Interviewer: The target is a START-like domain-containing protein from Flavobacteriales: MIVMVKFELEYPVKSSVKVLYDSLIDSSKLTEWFCDEITLYDNGKKMEFFWEGSGQLASIVGKKDKQFIRFQWDDDEDDTYFEMRIQIDEITNDVALLITDFAEEDEVEESKMLWDNQIRDLFITLGA

The starting nanobody, numbered sequentially along its chain, is: EVQLVESGGGLVQAGGSLRLSCVASGILDYTASFAWYRQPPGNERDWVATINARKKRYADSVKGRFTVSRDNAKNTLYLQMNSLEPEDTATYYCWDYKNGIWGQGTLVTVSS

Predicted structure:
Amino acid sequence: MIVMVKFELEYPVKSSVKVLYDSLIDSSKLTEWFCDEITLYDNGKKMEFFWEGSGQLASIVGKKDKQFIRFQWDDDEDDTYFEMRIQIDEITNDVALLITDFAEEDEVEESKMLWDNQIRDLFITLGA
Amino acid sequence: EVQLVESGGGLVQAGGSLRLSCVASGILDYTASFAWYRQPPGNERDWVATINARKKRYADSVKGRFTVSRDNAKNTLYLQMNSLEPEDTATYYCWDYKNGIWGQGTLVTVSS
Repeated sequence: MIVMVKFELEYPVKSSVKVLYDSLIDSSKLTEWFCDEITLYDNGKKMEFFWEGSGQLASIVGKKDKQFIRFQWDDDEDDTYFEMRIQIDEITNDVALLITDFAEEDEVEESKMLWDNQIRDLFITLGA
Repeated sequence: EVQLVESGGGLVQAGGSLRLSCVASGILDYTASFAWYRQPPGNERDWVATINARKKRYADSVKGRFTVSRDNAKNTLYLQMNSLEPEDTATYYCWDYKNGIWGQGTLVTVSS
């Protein structure tokens, strides 16, 4: 009886689209904010993300240059994913990072707090 | 420095449930990784579950019955154990990946 809830987060960011997107897709950049280490598999189609030596494998299930990247954890049997998407306001040209993720209903708030902390680290690495 | 203290063990009938706690005395990083292990009487310490920043992993023998979780505000890790079986009898330990330290353990006895 596990119910996964989809949630979205929006983070305004002061960065060029290219610099931001590189931080979302480049394994060496991801280790500056998202995790400690990454091992690449399947010609870069899979990334194993490590936190303090505990690893978890994810597959890249979609991406579009300077727009988004979407991952799915390999051992998940449902259709959940997490996605990092760049949005540009058509009038102001303001850039935002949109996060889509899934969590068990009683863990959604903790998951949002984790994203808040990680995105704060990302913004530090960007000088934003 | 981190110190780990497990609690919540005890005697339970088969089919019952217990929730173990592991309280960390230091400041927990939100990306911290921890594991639960168990040592059945007269046997080696076996891996039970791991929780890291993003994911939880379980030994095959406990999948669907055990759930690991954390409450970072309380510096506490939990192991919810349901549908307990006599082979789950063991001393349960939490493990801190970063510092390589164990807690003191908490004994779980599952009676038939």

Designer: Every structure and outcome here is computed, and none has been confirmed by experiment.

Interviewer: True or false: A53→I, in the binder's CDR2, is predicted to outperform the starting design.

Designer: False, it is predicted to underperform. Alanine rests against target W51, whereas the isoleucine variant finds no reliable placement, perhaps for lack of room. The start remains the parent, the best design so far.

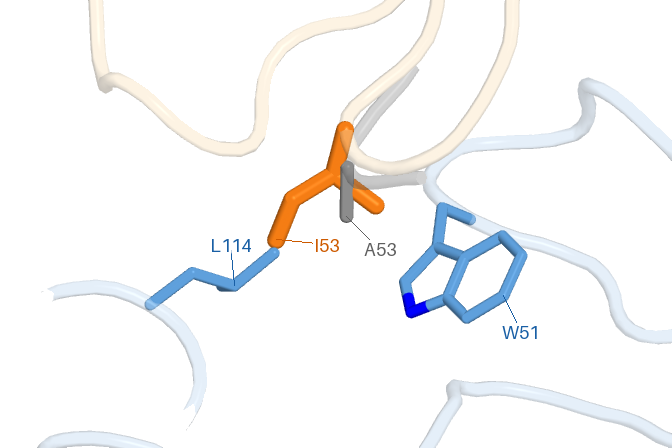
A53→I near target W51 and L114, with the old side chain gray, the new one orange and target residues blue. In every panel, a dashed line is a polar contact in that particular model; the discussion ignores those that don't recur across predictions.

Interviewer: What binding outcome is expected from S33→W in CDR1?

Designer: Likely much impaired. Serine hydrogen-bonds to the backbone of target W51, and its own backbone bonds to target E52. Tryptophan is large and has no hydroxyl, which may be why the complex becomes uncertain.

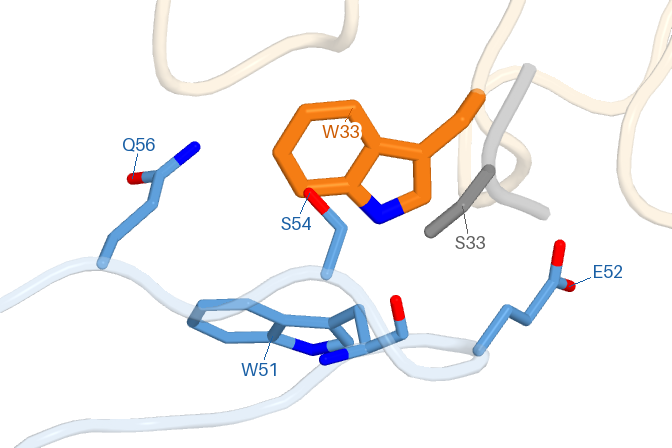
S33→W near target W51, E52, S54 and Q56.

Interviewer: Characterise the effect of S33→T.

Designer: Favourable: predicted binding improves, and this becomes the parent. Threonine keeps both hydrogen bonds while adding a methyl group that may steady the fit. Elsewhere, binder K55 gains a salt bridge to target D75, and binder N72 a backbone hydrogen bond to target E110.

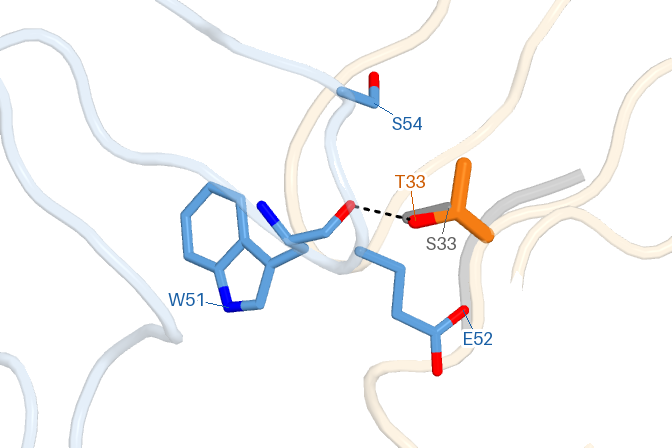
S33→T near target W51, E52 and S54.

Interviewer: Any binding penalty from A53→I on this new parent?

Designer: Yes, a predicted penalty. Isoleucine reaches beyond target W51 to L114 and Q118, but binder T31 loses W51, and binder N52 loses contacts with target S54. The added bulk seems to displace its neighbours.

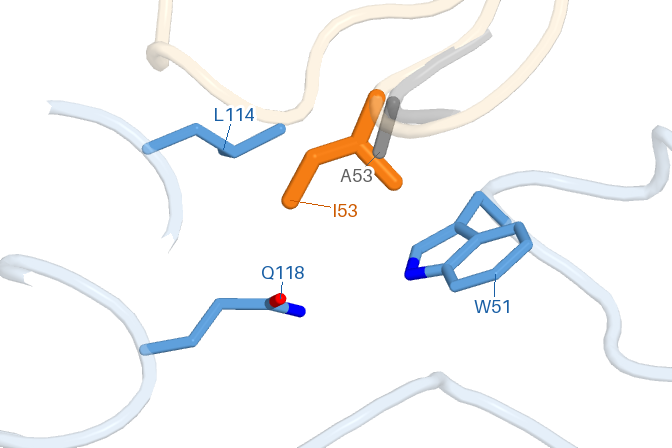
A53→I near target W51, L114 and Q118.

Interviewer: Is T33→I an improvement over the parent?

Designer: No, it's predicted to be a long step backward, with no dependable binding arrangement. Isoleucine branches like threonine but is larger and has no hydroxyl to offer the backbone of target W51, suggesting that this position needs a small polar group.

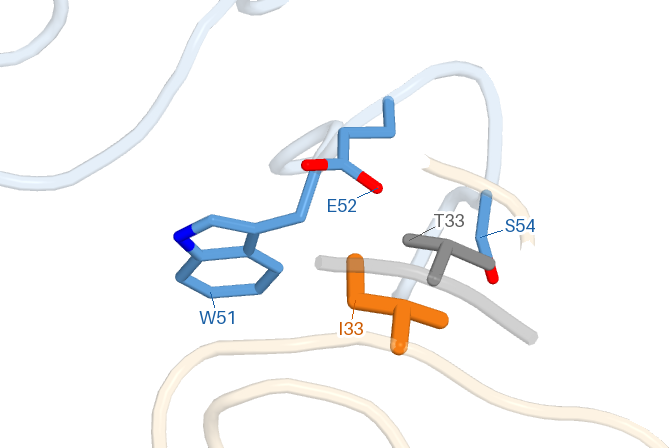
T33→I near target W51, E52 and S54.

Interviewer: Is binding enhanced by R54→H in CDR2?

Designer: No, predicted binding is essentially unaltered, so the parent stays. Arginine lies among target W51, W73, L114 and W115, hydrogen-bonding to Q118 and forming a salt bridge with D101. Histidine gives up the bridge, keeps the rest and adds target F34, apparently an even trade in this aromatic pocket.

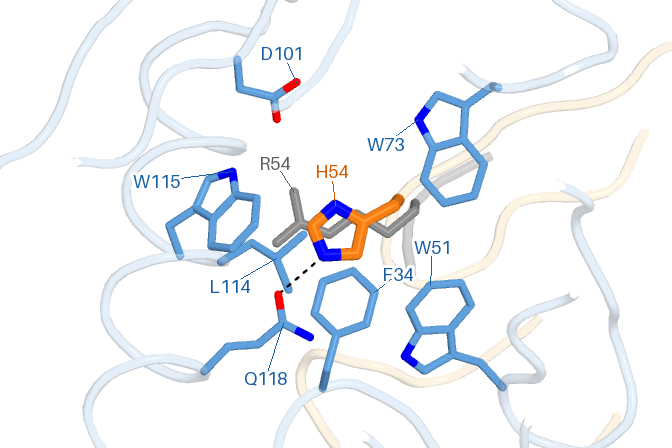
R54→H among target F34, W51, W73, D101, L114, W115 and Q118.

Interviewer: True or false: R54→K would beat the parent.

Designer: False, it is expected to bind less well. Lysine also reaches target F34 and bonds to Q118, but loses both D101 and W115. Arginine and histidine have flat ends, so shape may matter more here than positive charge.

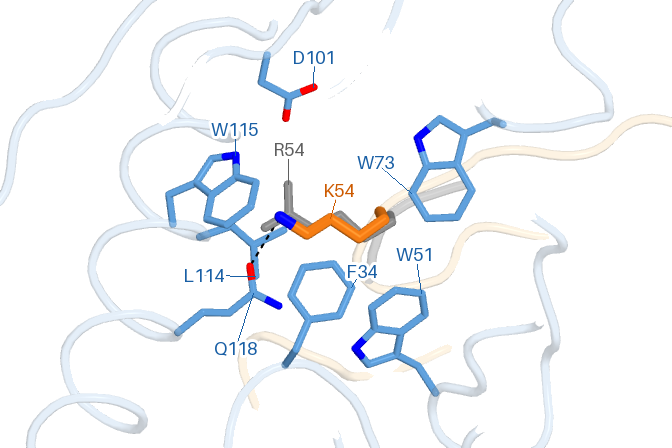
R54→K among target F34, W51, W73, D101, L114, W115 and Q118.

Interviewer: What is the expected outcome of L28→I + T31→K + R54→H + R57→N?

Designer: Likely improved, and all four carry forward. In CDR1, position 28 stays clear of the target and K31 keeps the contact with target W51. In CDR2, H54 occupies the pocket, while position 57 exchanges a hydrogen bond to the backbone of target G55 for one to Q56. Binder Y30 also gains target D121. R54→H alone was neutral, and no single edit can be credited.

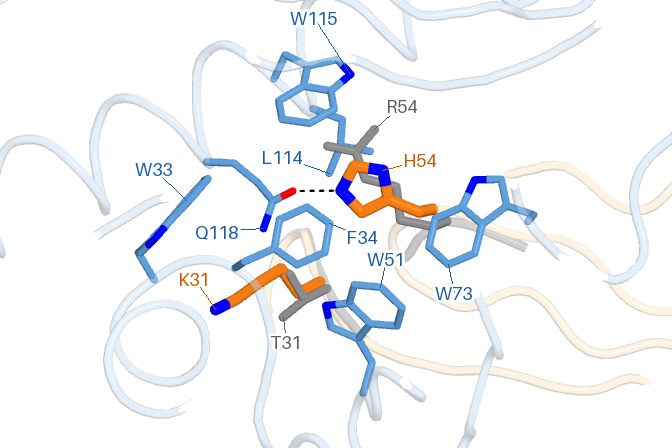
R54→H and T31→K near target W33, F34, W51, W73, L114, W115 and Q118.

Interviewer: How does K55→G, also in CDR2, affect binding?

Designer: Favourably in the prediction, making it the new parent. Lysine lies against target Q56 and W73 and forms salt bridges with D75 and D76, while glycine only grazes Q56. However, binder N52 regains contact with target S54 and bonds to Q56, and binder N72 recovers its backbone bond to target E110. A better-seated loop plausibly outweighs the lost bridges.

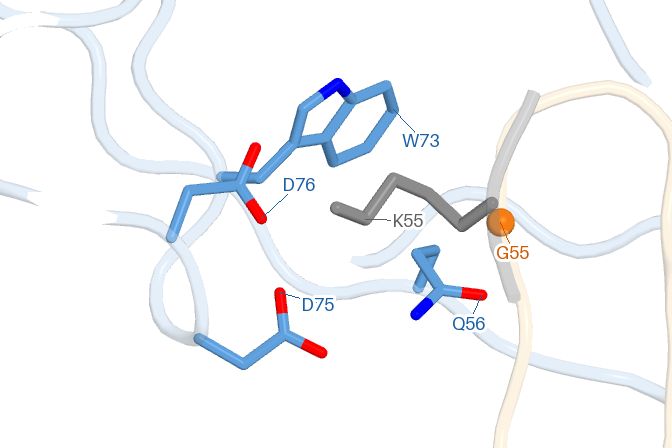
K55→G near target Q56, W73, D75 and D76.

Interviewer: Any penalty from Y30→P + A32→G + N52→I + Y97→F?

Designer: Yes, a large predicted one. Proline loses tyrosine's contact with target Q118 and its hydrogen bond to D121. Isoleucine cannot make asparagine's bonds to target S54 and Q56. In CDR3, F97 loosens against target E52 and S54, while position 32 remains marginal. The lost polar contacts may matter, but the edits cannot be separated.

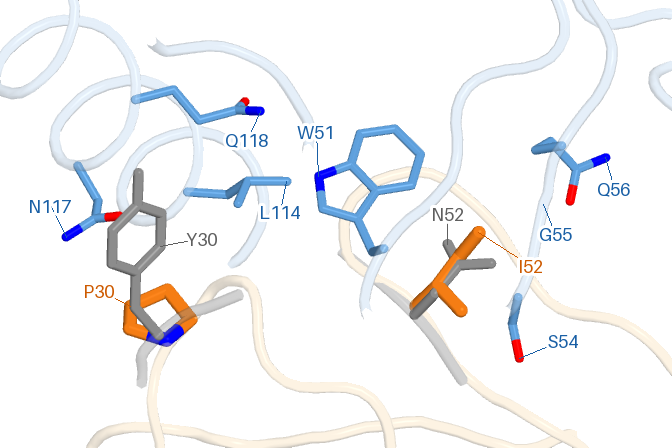
N52→I and Y30→P near target W51, S54, G55, Q56, L114, N117 and Q118.

Interviewer: Does Y30→V + K31→R + A53→L + Y97→T improve on the parent?

Designer: No, it's a major step backward in the prediction. Valine loses tyrosine's hold on the target helix from L114 to D121, R31 leaves target W51, and T97 keeps target E52 but not S54. L53 reaches target L114 and Q118, as the unfavourable isoleucine did. Any of these could contribute.

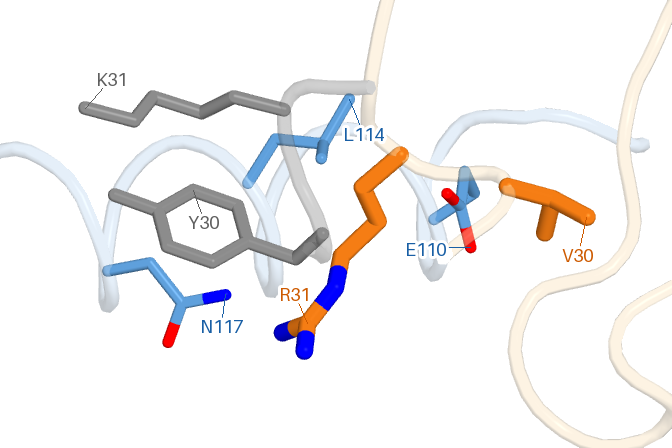
Y30→V and K31→R near target E110, L114 and N117, with the old binder laid onto the new pose.

Interviewer: Does N57→S enhance binding?

Designer: No, predicted binding is diminished. Asparagine hydrogen-bonds to target Q56, but the shorter serine makes no lasting contact. Binder N52 loses its bond to Q56 too, so the two asparagines may support each other.

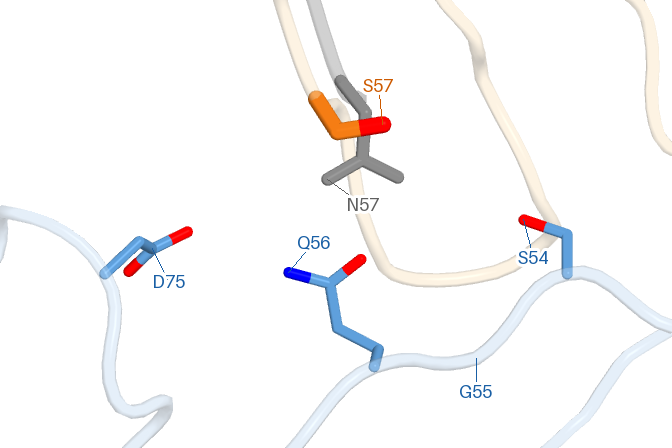
N57→S near target S54, G55, Q56 and D75.

Interviewer: True or false: Y30→S + K31→N + N52→Q + N57→S would outperform the parent.

Designer: False, it is predicted to fall far behind. S30 trades tyrosine's broad helix contact for a hydrogen bond to target N117, and N31 moves from target W51 to L114. Q52 still bonds to target S54, but neither it nor S57 bonds to Q56. N57→S is already unfavourable alone; the others' shares are unknown.

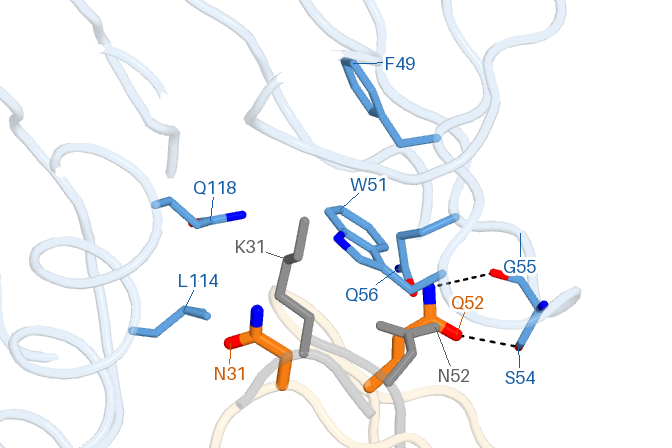
N52→Q and K31→N near target F49, W51, S54, G55, Q56, L114 and Q118.

Interviewer: What outcome is expected for N52→G alone?

Designer: Binding is likely much impaired. Asparagine nestles against target W51 and S54 and hydrogen-bonds to S54 and Q56, and glycine keeps none of this. That points to the side chain as an anchor on the target strand.

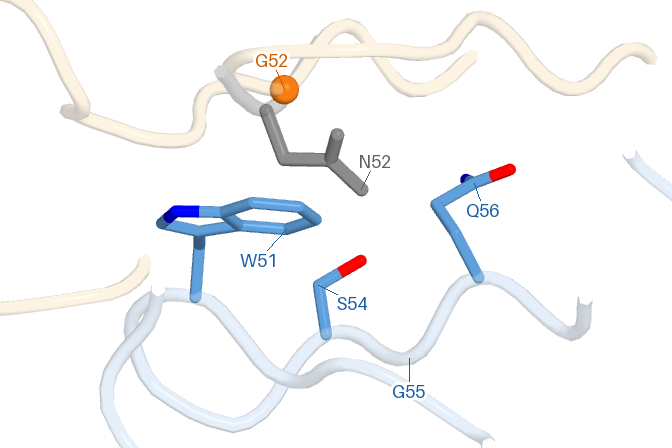
N52→G near target W51, S54, G55 and Q56.

Interviewer: Characterise A32→F + T33→D + K56→D + N57→L.

Designer: Strongly unfavourable for predicted binding, with a placement too uncertain to read contacts from. Chemically, F32 adds bulk, D33 brings negative charge near target E52, D56 reverses the charge that paired with target E107, and L57 lacks the amide that bonded to target Q56. The cause cannot be singled out.

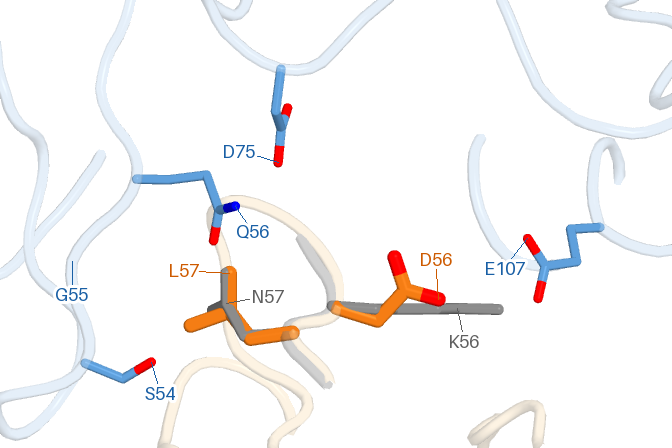
N57→L and K56→D near target S54, G55, Q56, D75 and E107, with the variant laid onto the earlier design's pose.

Interviewer: Any penalty from G55→F in the binder?

Designer: Yes, a heavy one is predicted. Where glycine only brushes the target, phenylalanine presses on its W51, G55 and Q56, and binder N52 loses its bonds to target S54 and Q56. Since glycine also beats lysine, a side chain here probably gets in the way of N52.

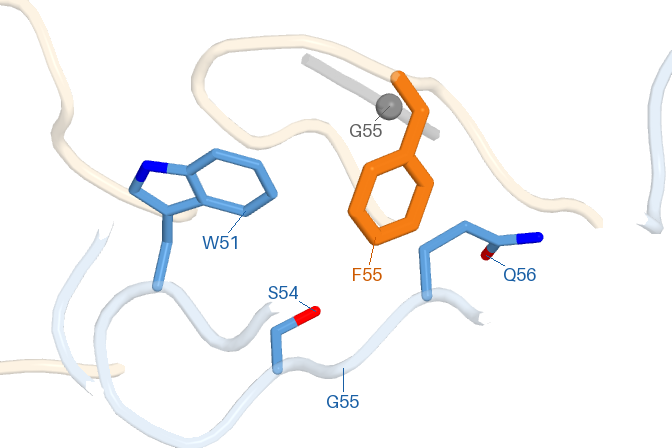
Binder G55→F near target W51, S54, G55 and Q56.

Interviewer: Is N57→D an improvement?

Designer: No, a predicted step backward. Aspartate is about asparagine's size, yet like serine it fails to hold target Q56, suggesting that the neutral amide matters. Nearby target D75 might also repel it.

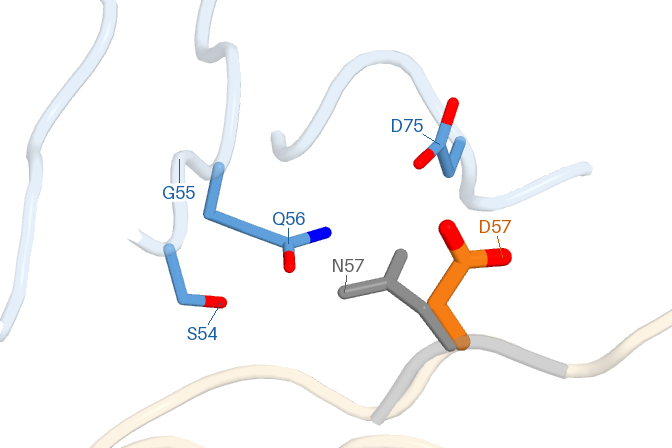
N57→D near target S54, G55, Q56 and D75.

Interviewer: Is binding enhanced by K31→Q?

Designer: No, it is essentially unaltered in the prediction, and the parent stays. Both side chains lean on target W51, so the charge appears dispensable.

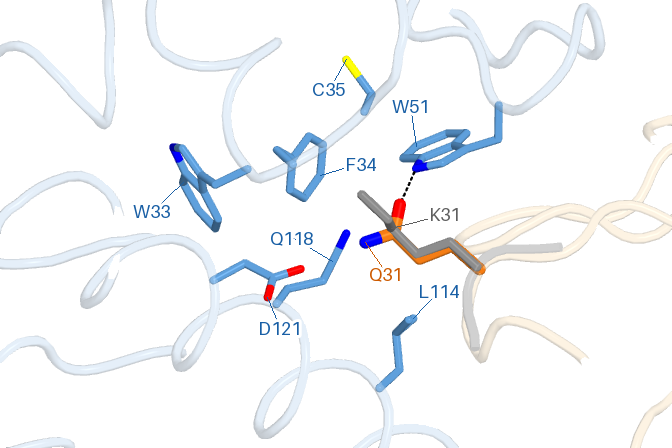
K31→Q near target W33, F34, C35, W51, L114, Q118 and D121.

Interviewer: Which design is best overall?

Designer: The one carrying L28→I + T31→K + S33→T + R54→H + K55→G + R57→N. It has a confidently modelled interface and is predicted to bind far better than the start: EVQLVESGGGLVQAGGSLRLSCVASGIIDYKATFAWYRQPPGNERDWVATINAHGKNYADSVKGRFTVSRDNAKNTLYLQMNSLEPEDTATYYCWDYKNGIWGQGTLVTVSS

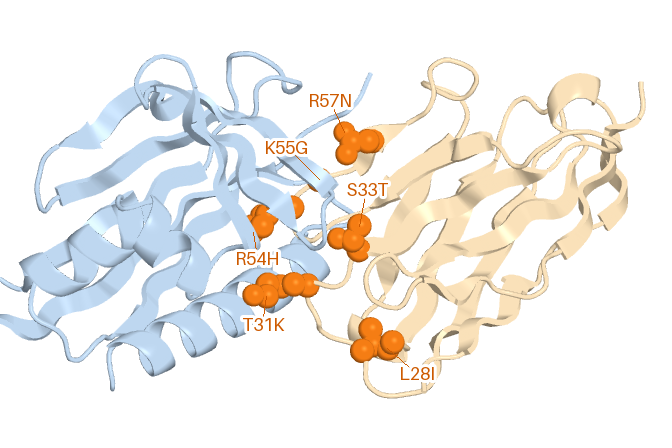
The whole final complex, with the target pale blue, the binder pale orange and side chains that differ from the start as orange spheres.

Interviewer: What does this target want from a binder?

Designer: The predictions favor small polar groups along the target stretch from W51 to Q56. That means a hydroxyl at binder position 33, preferably threonine, and asparagines at 52 and 57. Position 54 suits a flat side chain, histidine or arginine, in the pocket lined by target W51, W73, L114 and W115. Alanine at 53 and glycine at 55 seem to leave these anchors room, while 31 accepts lysine or glutamine.

Around that core, binder Y30 covers the target helix, Y97 meets target E52 and S54, K56 pairs with target E107, and framework N72 bonds to target E110, though none is tested alone. The predictions argue against bulk at 33, 53 or 55, lysine at 54, and giving up the hydrogen bonds to target S54 and Q56, even in exchange for new contacts.